# Mutating a minibinder against the transcriptional regulator MraZ

The target was the transcriptional regulator MraZ from Alphaproteobacteria.

Target sequence: MALFLSTYVNKVDKKGRVSVPAPFRTSLGHVTGGGPVELIVFRSLQANALDACSIDFLEQLSLALDNPDMPEDLRDTIETTVFGGSVRLQIDPEGRIIIPEPYLEFAGIGESISFVGRRKTFQLWDPAAFAAHEAQSRDVARANNISLSTVLARTSALARGAS

Starting binder sequence: SDLSGLSPQDQAFVRDAEELIAGAFDRILEEARRSPLGGEEAREEARRRARELVADMAEFYVHQAGDNPLKEEKLLEVIRDSYEKFLAQ

Backbone model:
């Protein structure tokens, strides 16, 4: 399973081309001289940003939608927005992708783009918008006394209850 | 390598670019060796493609360097060095 960490900022040229950061290409399995590597991109459900993932992750999401306990409205929403709204992008041999204009416009992306790791996926943001989002996230963490120890304690308790 | 004026992230970017650029020239050479044109015609086509690649890469990587003249210099140096190696083959 791919792991996406850190934030990288690259410029987008007038053709919509941008370098995918080397650590993210490596996580997707892109190698010099290797076969084609695809990236799935769709509009984020929670922000004016783009979500990006491997085909493998999208397949796992597809299997999760087969859960009979999933509400039909939720399934339809995900199928429409994520699957119906996605585009397959090829990472070219020089490590670049071309982001279609409607996706750049949705995300407010101009001359620069932030590639933001989110563990199993990554996001594409206008850098100023991401800086604002990051600042807001830190404010929320402080206001609610969120810490790594409390998060880990909660997940351990949930795992015991679910098993 | 002489990347000591760049941030660690920019050094990584330039090193990655070097590998990708070298691979692009290697691909042109490999395709020329397999060309049904053969001989000098294949070499002339490879040289044409290499010149187009240099122009494309220079435009792209100069843009990537933005307002950082040292990063631009190092990226252009990488392109130039890889092209010279291609011409020597």
């Amino acid at each position: 399973m791919a792991l996406f960490l850190s934030t990288y900022v690259n410029k987008v040229d007038k053709k919509g081309r941008v370098s995918v950061p080397a650590p993210f290409r490596t996580s997707l399995g892109h190698v010099t001289g290797g076969g084609p590597v695809e990236l799935i991109v769709f509009r984020s459900l929670q922000a004016n940003a783009l979500d990006a993932c491997s085909i493998d992750f999208l397949e796992q999401l597809s299997l999760a939608l087969d859960n009979p306990d999933m509400p039909e409205d939720l399934r339809d929403t995900i199928e429409t927005t994520v699957f119906g709204g996605s585009v397959r992008l090829q990472i070219d041999p020089e490590g670049r992708i071309i982001i279609p204009e409607p996706y750049l416009e949705f995300a407010g992306i101009g001359e620069s783009i932030s590639f933001v790791g989110r563990r199993k996926t990554f996001q594409l943001w206008d850098p100023a918008a991401f800086a604002a989002h990051e600042a807001q996230s830190r404010d929320v963490a402080r206001a609610n006394n969120i810490s790594l120890s409390t998060v880990l304690a909660r997940t351990s308790a949930l795992a015991r209850g679910a098993s | 390598s002489d990347l000591s004026g760049l941030s660690p992230q920019d050094q990584a970017f330039v090193r990655d670019a070097e590998e990708l650029i070298a691979g692009a020239f290697d691909r042109i050479l490999e395709e020329a060796r397999r060309s049904p044109l053969g001989g000098e015609e294949a070499r002339e086509e490879a040289r044409r493609r290499a010149r187009e690649l240099v122009a494309d890469m220079a435009e792209f990587y100069v843009h990537q360097a933005g307002d950082n003249p040292l990063k631009e210099e190092k990226l252009l140096e990488v392109i130039r060095d890889s092209y010279e190696k291609f011409l020597a083959q």

All structures and outcomes here were predicted computationally, and none has been tested by experiment.

## Round 1: A24R

The starting design served as the first template, the sequence to be mutated and compared against. In its first helix, A24, which rested against the target's E94, became arginine. The variant ranked lower and was dropped.

R24 reached the target's P93 and formed a salt bridge with E94, while the binder's R27 lost its own bridge to that glutamate. The arginines may have competed for one partner, so that the added charge brought no net benefit.

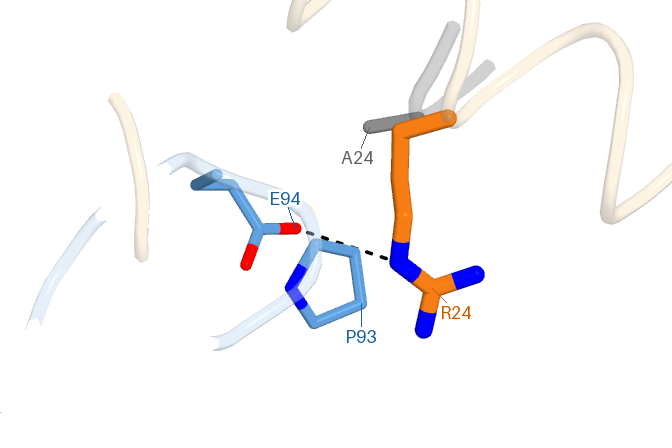
A24R beside target residues P93 and E94, with the old side chain in gray, the new one in orange and the target's residues in blue. Here and below, any dashes link polar atoms that lie close in one sampled model; only those that persist from model to model count as bonds in the text.

## Round 2: F60D and Q64I

Both mutations fell in the binder's second helix. F60 had lain against the target's R17 and R96, and Q64 had touched the target's K11 and hydrogen-bonded to its backbone. The pair scored far below the template.

The variant could not be placed reliably on the target. Aspartate might seem a natural partner for arginines, but it lacks the broad ring they can lie against, and isoleucine's side chain cannot hydrogen-bond. Either loss could have been responsible.

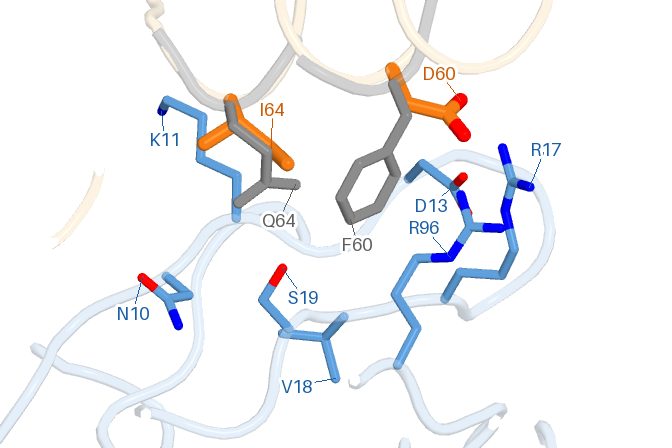
F60D and Q64I overlaid on the template's pose, near target residues K11, R17 and R96.

## Round 3: D16V and D56Q

Two binder aspartates were made neutral. D16, in the first helix, had contacted the target's A22 and formed a salt bridge with its R25; D56, in the second, had bridged to the target's R17 and R96. The result was a much poorer predicted binder.

No trustworthy binding geometry emerged. Removing negative charges opposite these arginines was a plausible cause, though the mutations' effects could not be separated.

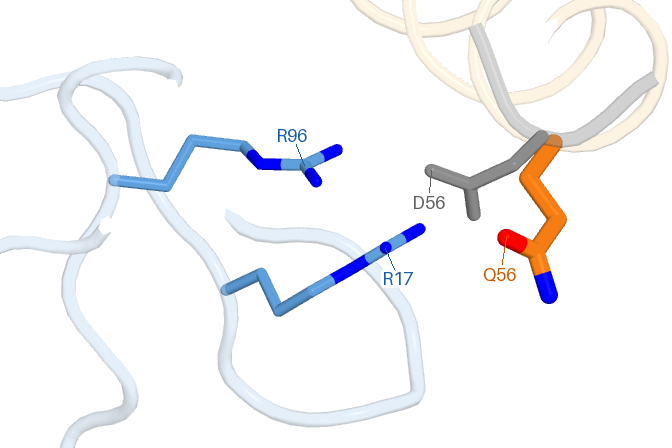
D56Q overlaid on the template's pose, with target residues R17 and R96.

## Round 4: L20R and D56E

L20, in the binder's first helix, had nestled against the target's R25 and E94. It became arginine, while D56, the partner of the target's R17 and R96, was lengthened to glutamate. This combination ranked far worse.

Its position on the target was uncertain. Arginine at position 20 may have been repelled by the target's R25, and glutamate, despite keeping the charge, may have reached too far to preserve the salt bridges.

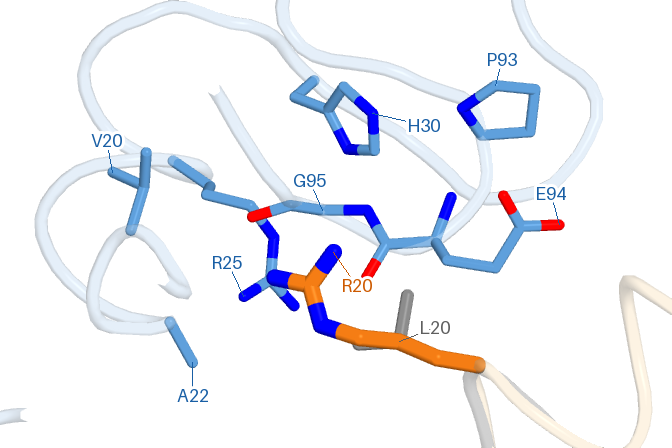
L20R overlaid on the template's pose, among target residues including R25, H30 and E94.

## Round 5: D16T and R27Q

These mutations removed opposite charges from the first helix, where D16 had paired with the target's R25, and R27 had touched the target's P93 and paired with E94. In silico, the variant underperformed by a wide margin.

No dependable complex was predicted. Neither threonine nor glutamine can form a salt bridge, which may explain the drop. As in round 3, however, D16 had not changed alone.

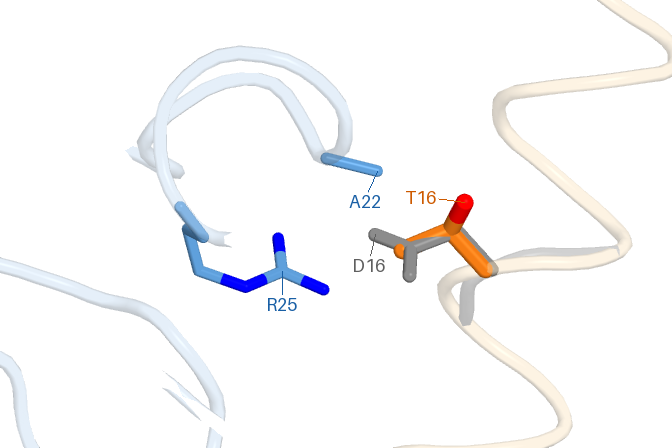
D16T overlaid on the template's pose, with target residues A22 and R25.

## Round 6: R27L and D56Y

Leucine replaced the binder's R27, beside the target's P93 and E94, and tyrosine replaced D56, opposite the target's R17 and R96. The design fell far below the template.

The prediction did not settle on a binding mode. Both helices had given up a charged contact, and tyrosine's bulk may also have been hard to accommodate by the arginines.

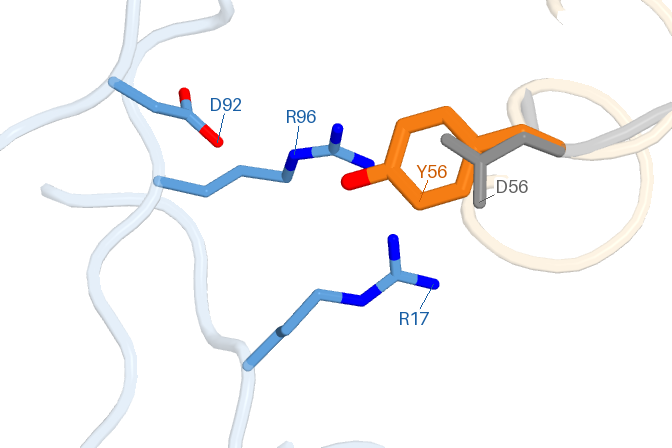
D56Y overlaid on the template's pose, with target residues R17, D92 and R96.

## Round 7: F13L and D56E

F13, in the binder's first helix, had only grazed the target's N10 and S19. Its change to leucine came with another D56E, facing the target's R17 and R96. The variant ranked much lower.

New contacts could not be read with confidence. Every variant that altered D56 had fared badly, suggesting that aspartate's length mattered as well as its charge, although each carried a second mutation that could have contributed.

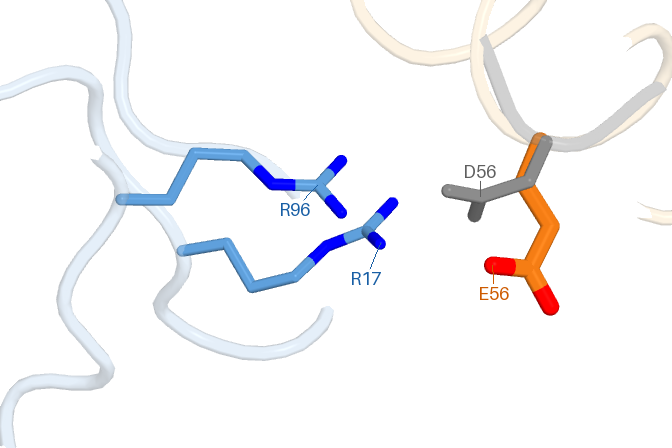
D56E overlaid on the template's pose, with target residues R17 and R96.

## Round 8: I21N and H63F

I21, in the first helix, had made no consistent contact with the target. H63, in the second, had touched the target's D13 and hydrogen-bonded to the backbone of V12. With asparagine and phenylalanine in their respective places, the design outperformed the template in silico and replaced it.

N21 hydrogen-bonded to the target's E94, and F63 lay along the target's K11, V12 and D13. The binder's F13, L53 and M57 gained packing against the target's S19, E94 and R96, respectively. Meanwhile, R27 lost its salt bridge and Q64 stopped packing against the target's K11. The new hydrogen bond and broader packing probably outweighed the losses, but neither mutation could be credited alone.

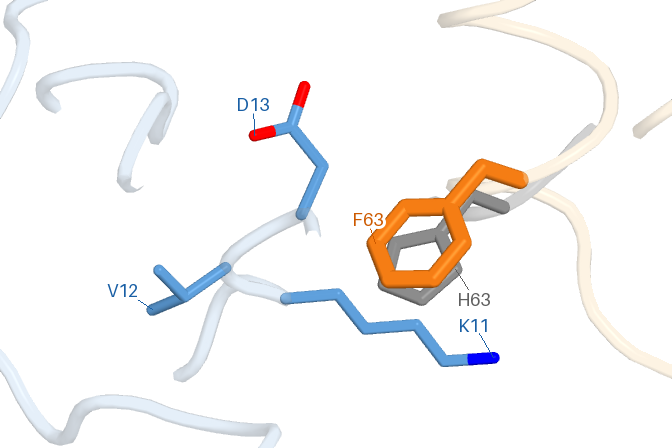
H63F with target residues K11, V12 and D13.

## Round 9: L20F

In the new template, L20 sat against the target's R25, E94 and G95. Exchanging it for phenylalanine produced a far poorer predicted binder.

The variant had no reliable docked position. Since phenylalanine is also hydrophobic, the likely problem was shape: a wide, rigid ring may not have fitted the space that leucine occupied.

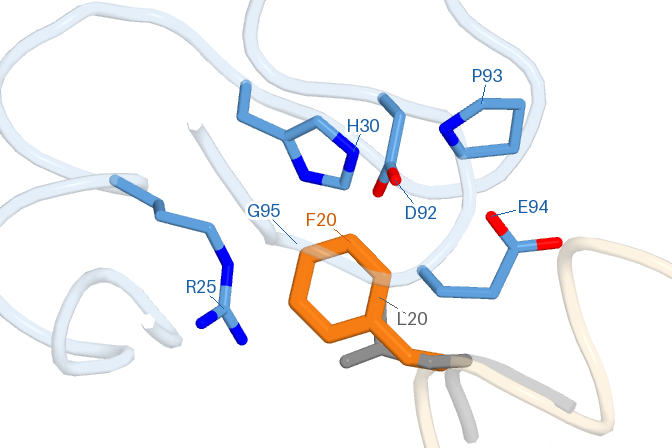
L20F among target residues including R25, E94 and G95.

## Round 10: L53F and G66E

L53, which met the target's E94 from the second helix, became phenylalanine. G66, a binder loop residue that just brushed the target's K11, became glutamate. The pair ranked worse and was set aside.

F53 kept the E94 contact, and E66 formed a salt bridge with K11. The binder's R27 regained its bridge, and F60 reached the target's D13. However, N21 lost its hydrogen bond, and L20 and M57 lost packing against the target's R25 and R96, respectively. The added salt bridges apparently did not compensate for that disruption.

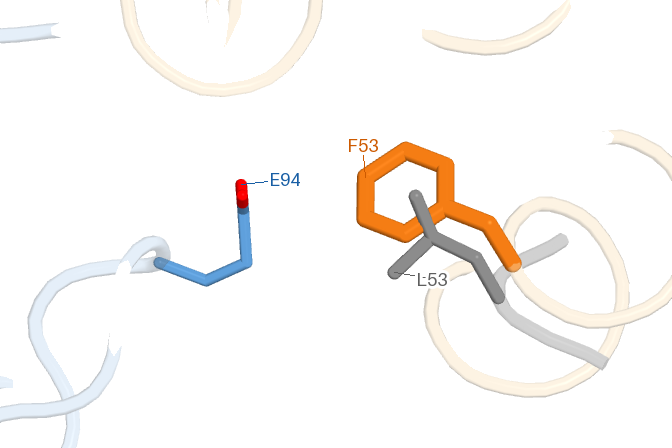
L53F with target residue E94.

## Round 11: F13S and N21Y

In the first helix, F13 had leaned on the target's S19, and N21 had hydrogen-bonded to the target's E94. Shrinking the former to serine and enlarging the latter to tyrosine left the design scoring far below the template.

The modelled complex was too uncertain to interpret. Serine may have left a gap, or tyrosine may have been too large to reproduce asparagine's hydrogen bond.

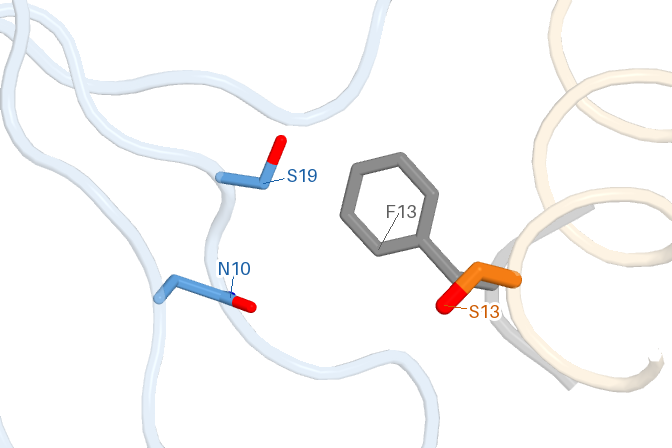
F13S with target residues N10 and S19.

## Round 12: L20H

Histidine took the place of the binder's L20, against the target's R25, E94 and G95. This mutation ranked far worse.

No convincing placement was found. Together with phenylalanine and, less directly, arginine, histidine suggested that this site preferred a compact aliphatic side chain to a ring or a charge.

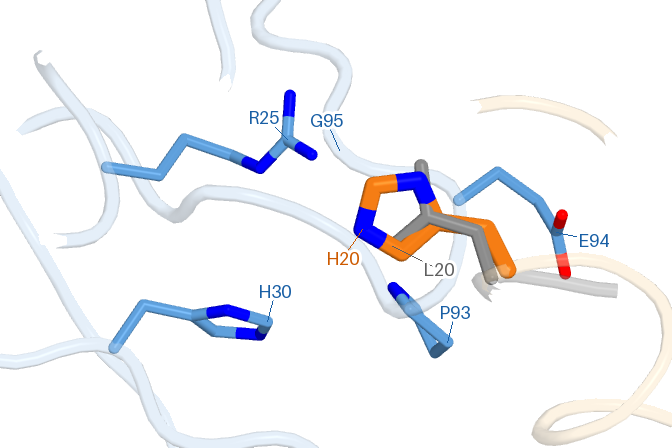
L20H among target residues including R25, H30 and E94.

## Round 13: S82A

S82, in the binder's third helix, had no persistent contact with the target. With alanine there, the design ranked higher and became the template.

A82 made no such contact either, so the interface did not explain the gain. Alanine favors helices more than serine does and may have steadied the binder's fold.

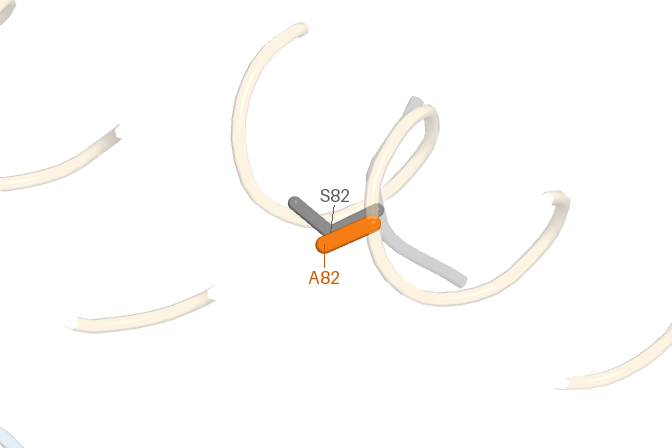
S82A, with no target residue near enough to be drawn.

## Round 14: F60D and Q64Y

Aspartate again replaced F60, which had packed against the target's R17 and R96. This time Q64, hydrogen-bonded to the backbone of the target's K11, became tyrosine. The variant underperformed heavily in silico.

Its binding geometry was unresolved. The resemblance to round 2 pointed toward the lost F60 ring, but both variants had also given up Q64.

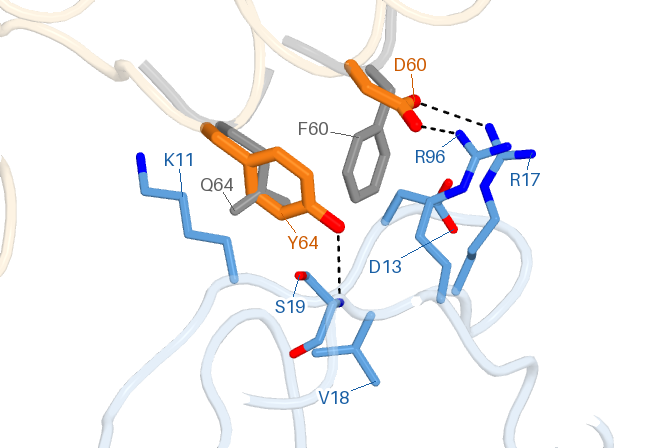
F60D and Q64Y with target residues including K11, R17 and R96.

## Round 15: G23A and K71Y

Neither G23, in the first helix, nor K71, in the third, had consistently touched the target. The variant carrying alanine and tyrosine at these positions scored above the template, and both mutations were kept.

A23 lightly brushed the target's T32 and G33, while Y71 made no lasting contact. The binder's Q9 gained packing against the target's Y8, and F60 against its D13 and V18. L20 lost contact with the target's R25, and F63 with its K11 and V12. Replacing glycine may have stiffened the helix, though K71Y could also have contributed.

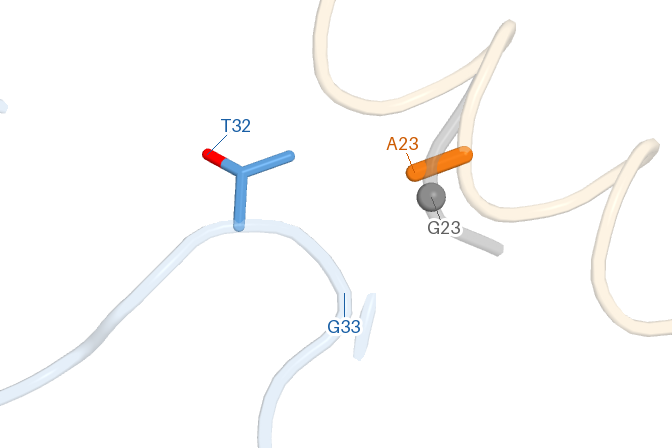
G23A with target residues T32 and G33.

## The final design: I21N, G23A, H63F, K71Y and S82A

The design from round 15 was the best overall and ranked far above the starting binder.

Final sequence: SDLSGLSPQDQAFVRDAEELNAAAFDRILEEARRSPLGGEEAREEARRRARELVADMAEFYVFQAGDNPLYEEKLLEVIRDAYEKFLAQ

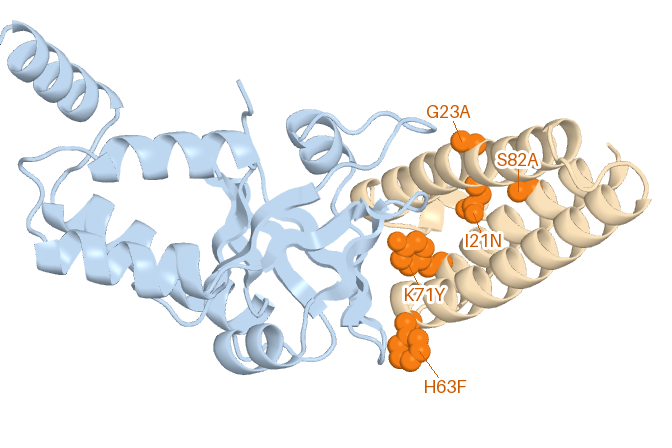
The final complex, with the target in pale blue, the binder in pale orange and side chains that differ from the start as orange spheres.

## What MraZ wanted from a binder

The predictions favored aspartates facing the target's arginines: binder D16 opposite R25, and binder D56 opposite R17 and R96. They also favored aliphatic packing from L20, L53 and M57 around the target's E94. Aromatic rings covered the target's strands, with binder F13 on S19, binder F60 across D13, R17, V18, S19 and R96, and binder F63 by D13 and the adjoining loop residue K14.

Polar side chains completed the modelled interface. Q64 hydrogen-bonded to the target's N10 and K11 backbone, and R27 ended up bonding to the target's backbone at G33 and G34. N21 was retained, though its bond to the target's E94 was not among the final design's main contacts. Helix-friendly alanine was favored at binder position 82, and possibly at 23.

The predictions argued most directly against rings at binder position 20 and, less strongly, arginine at 24. Replacing D16, D56, F60 or Q64 was also disfavored, though only ever in paired mutations. A new salt bridge was not enough to improve a design when existing contacts were lost along with it.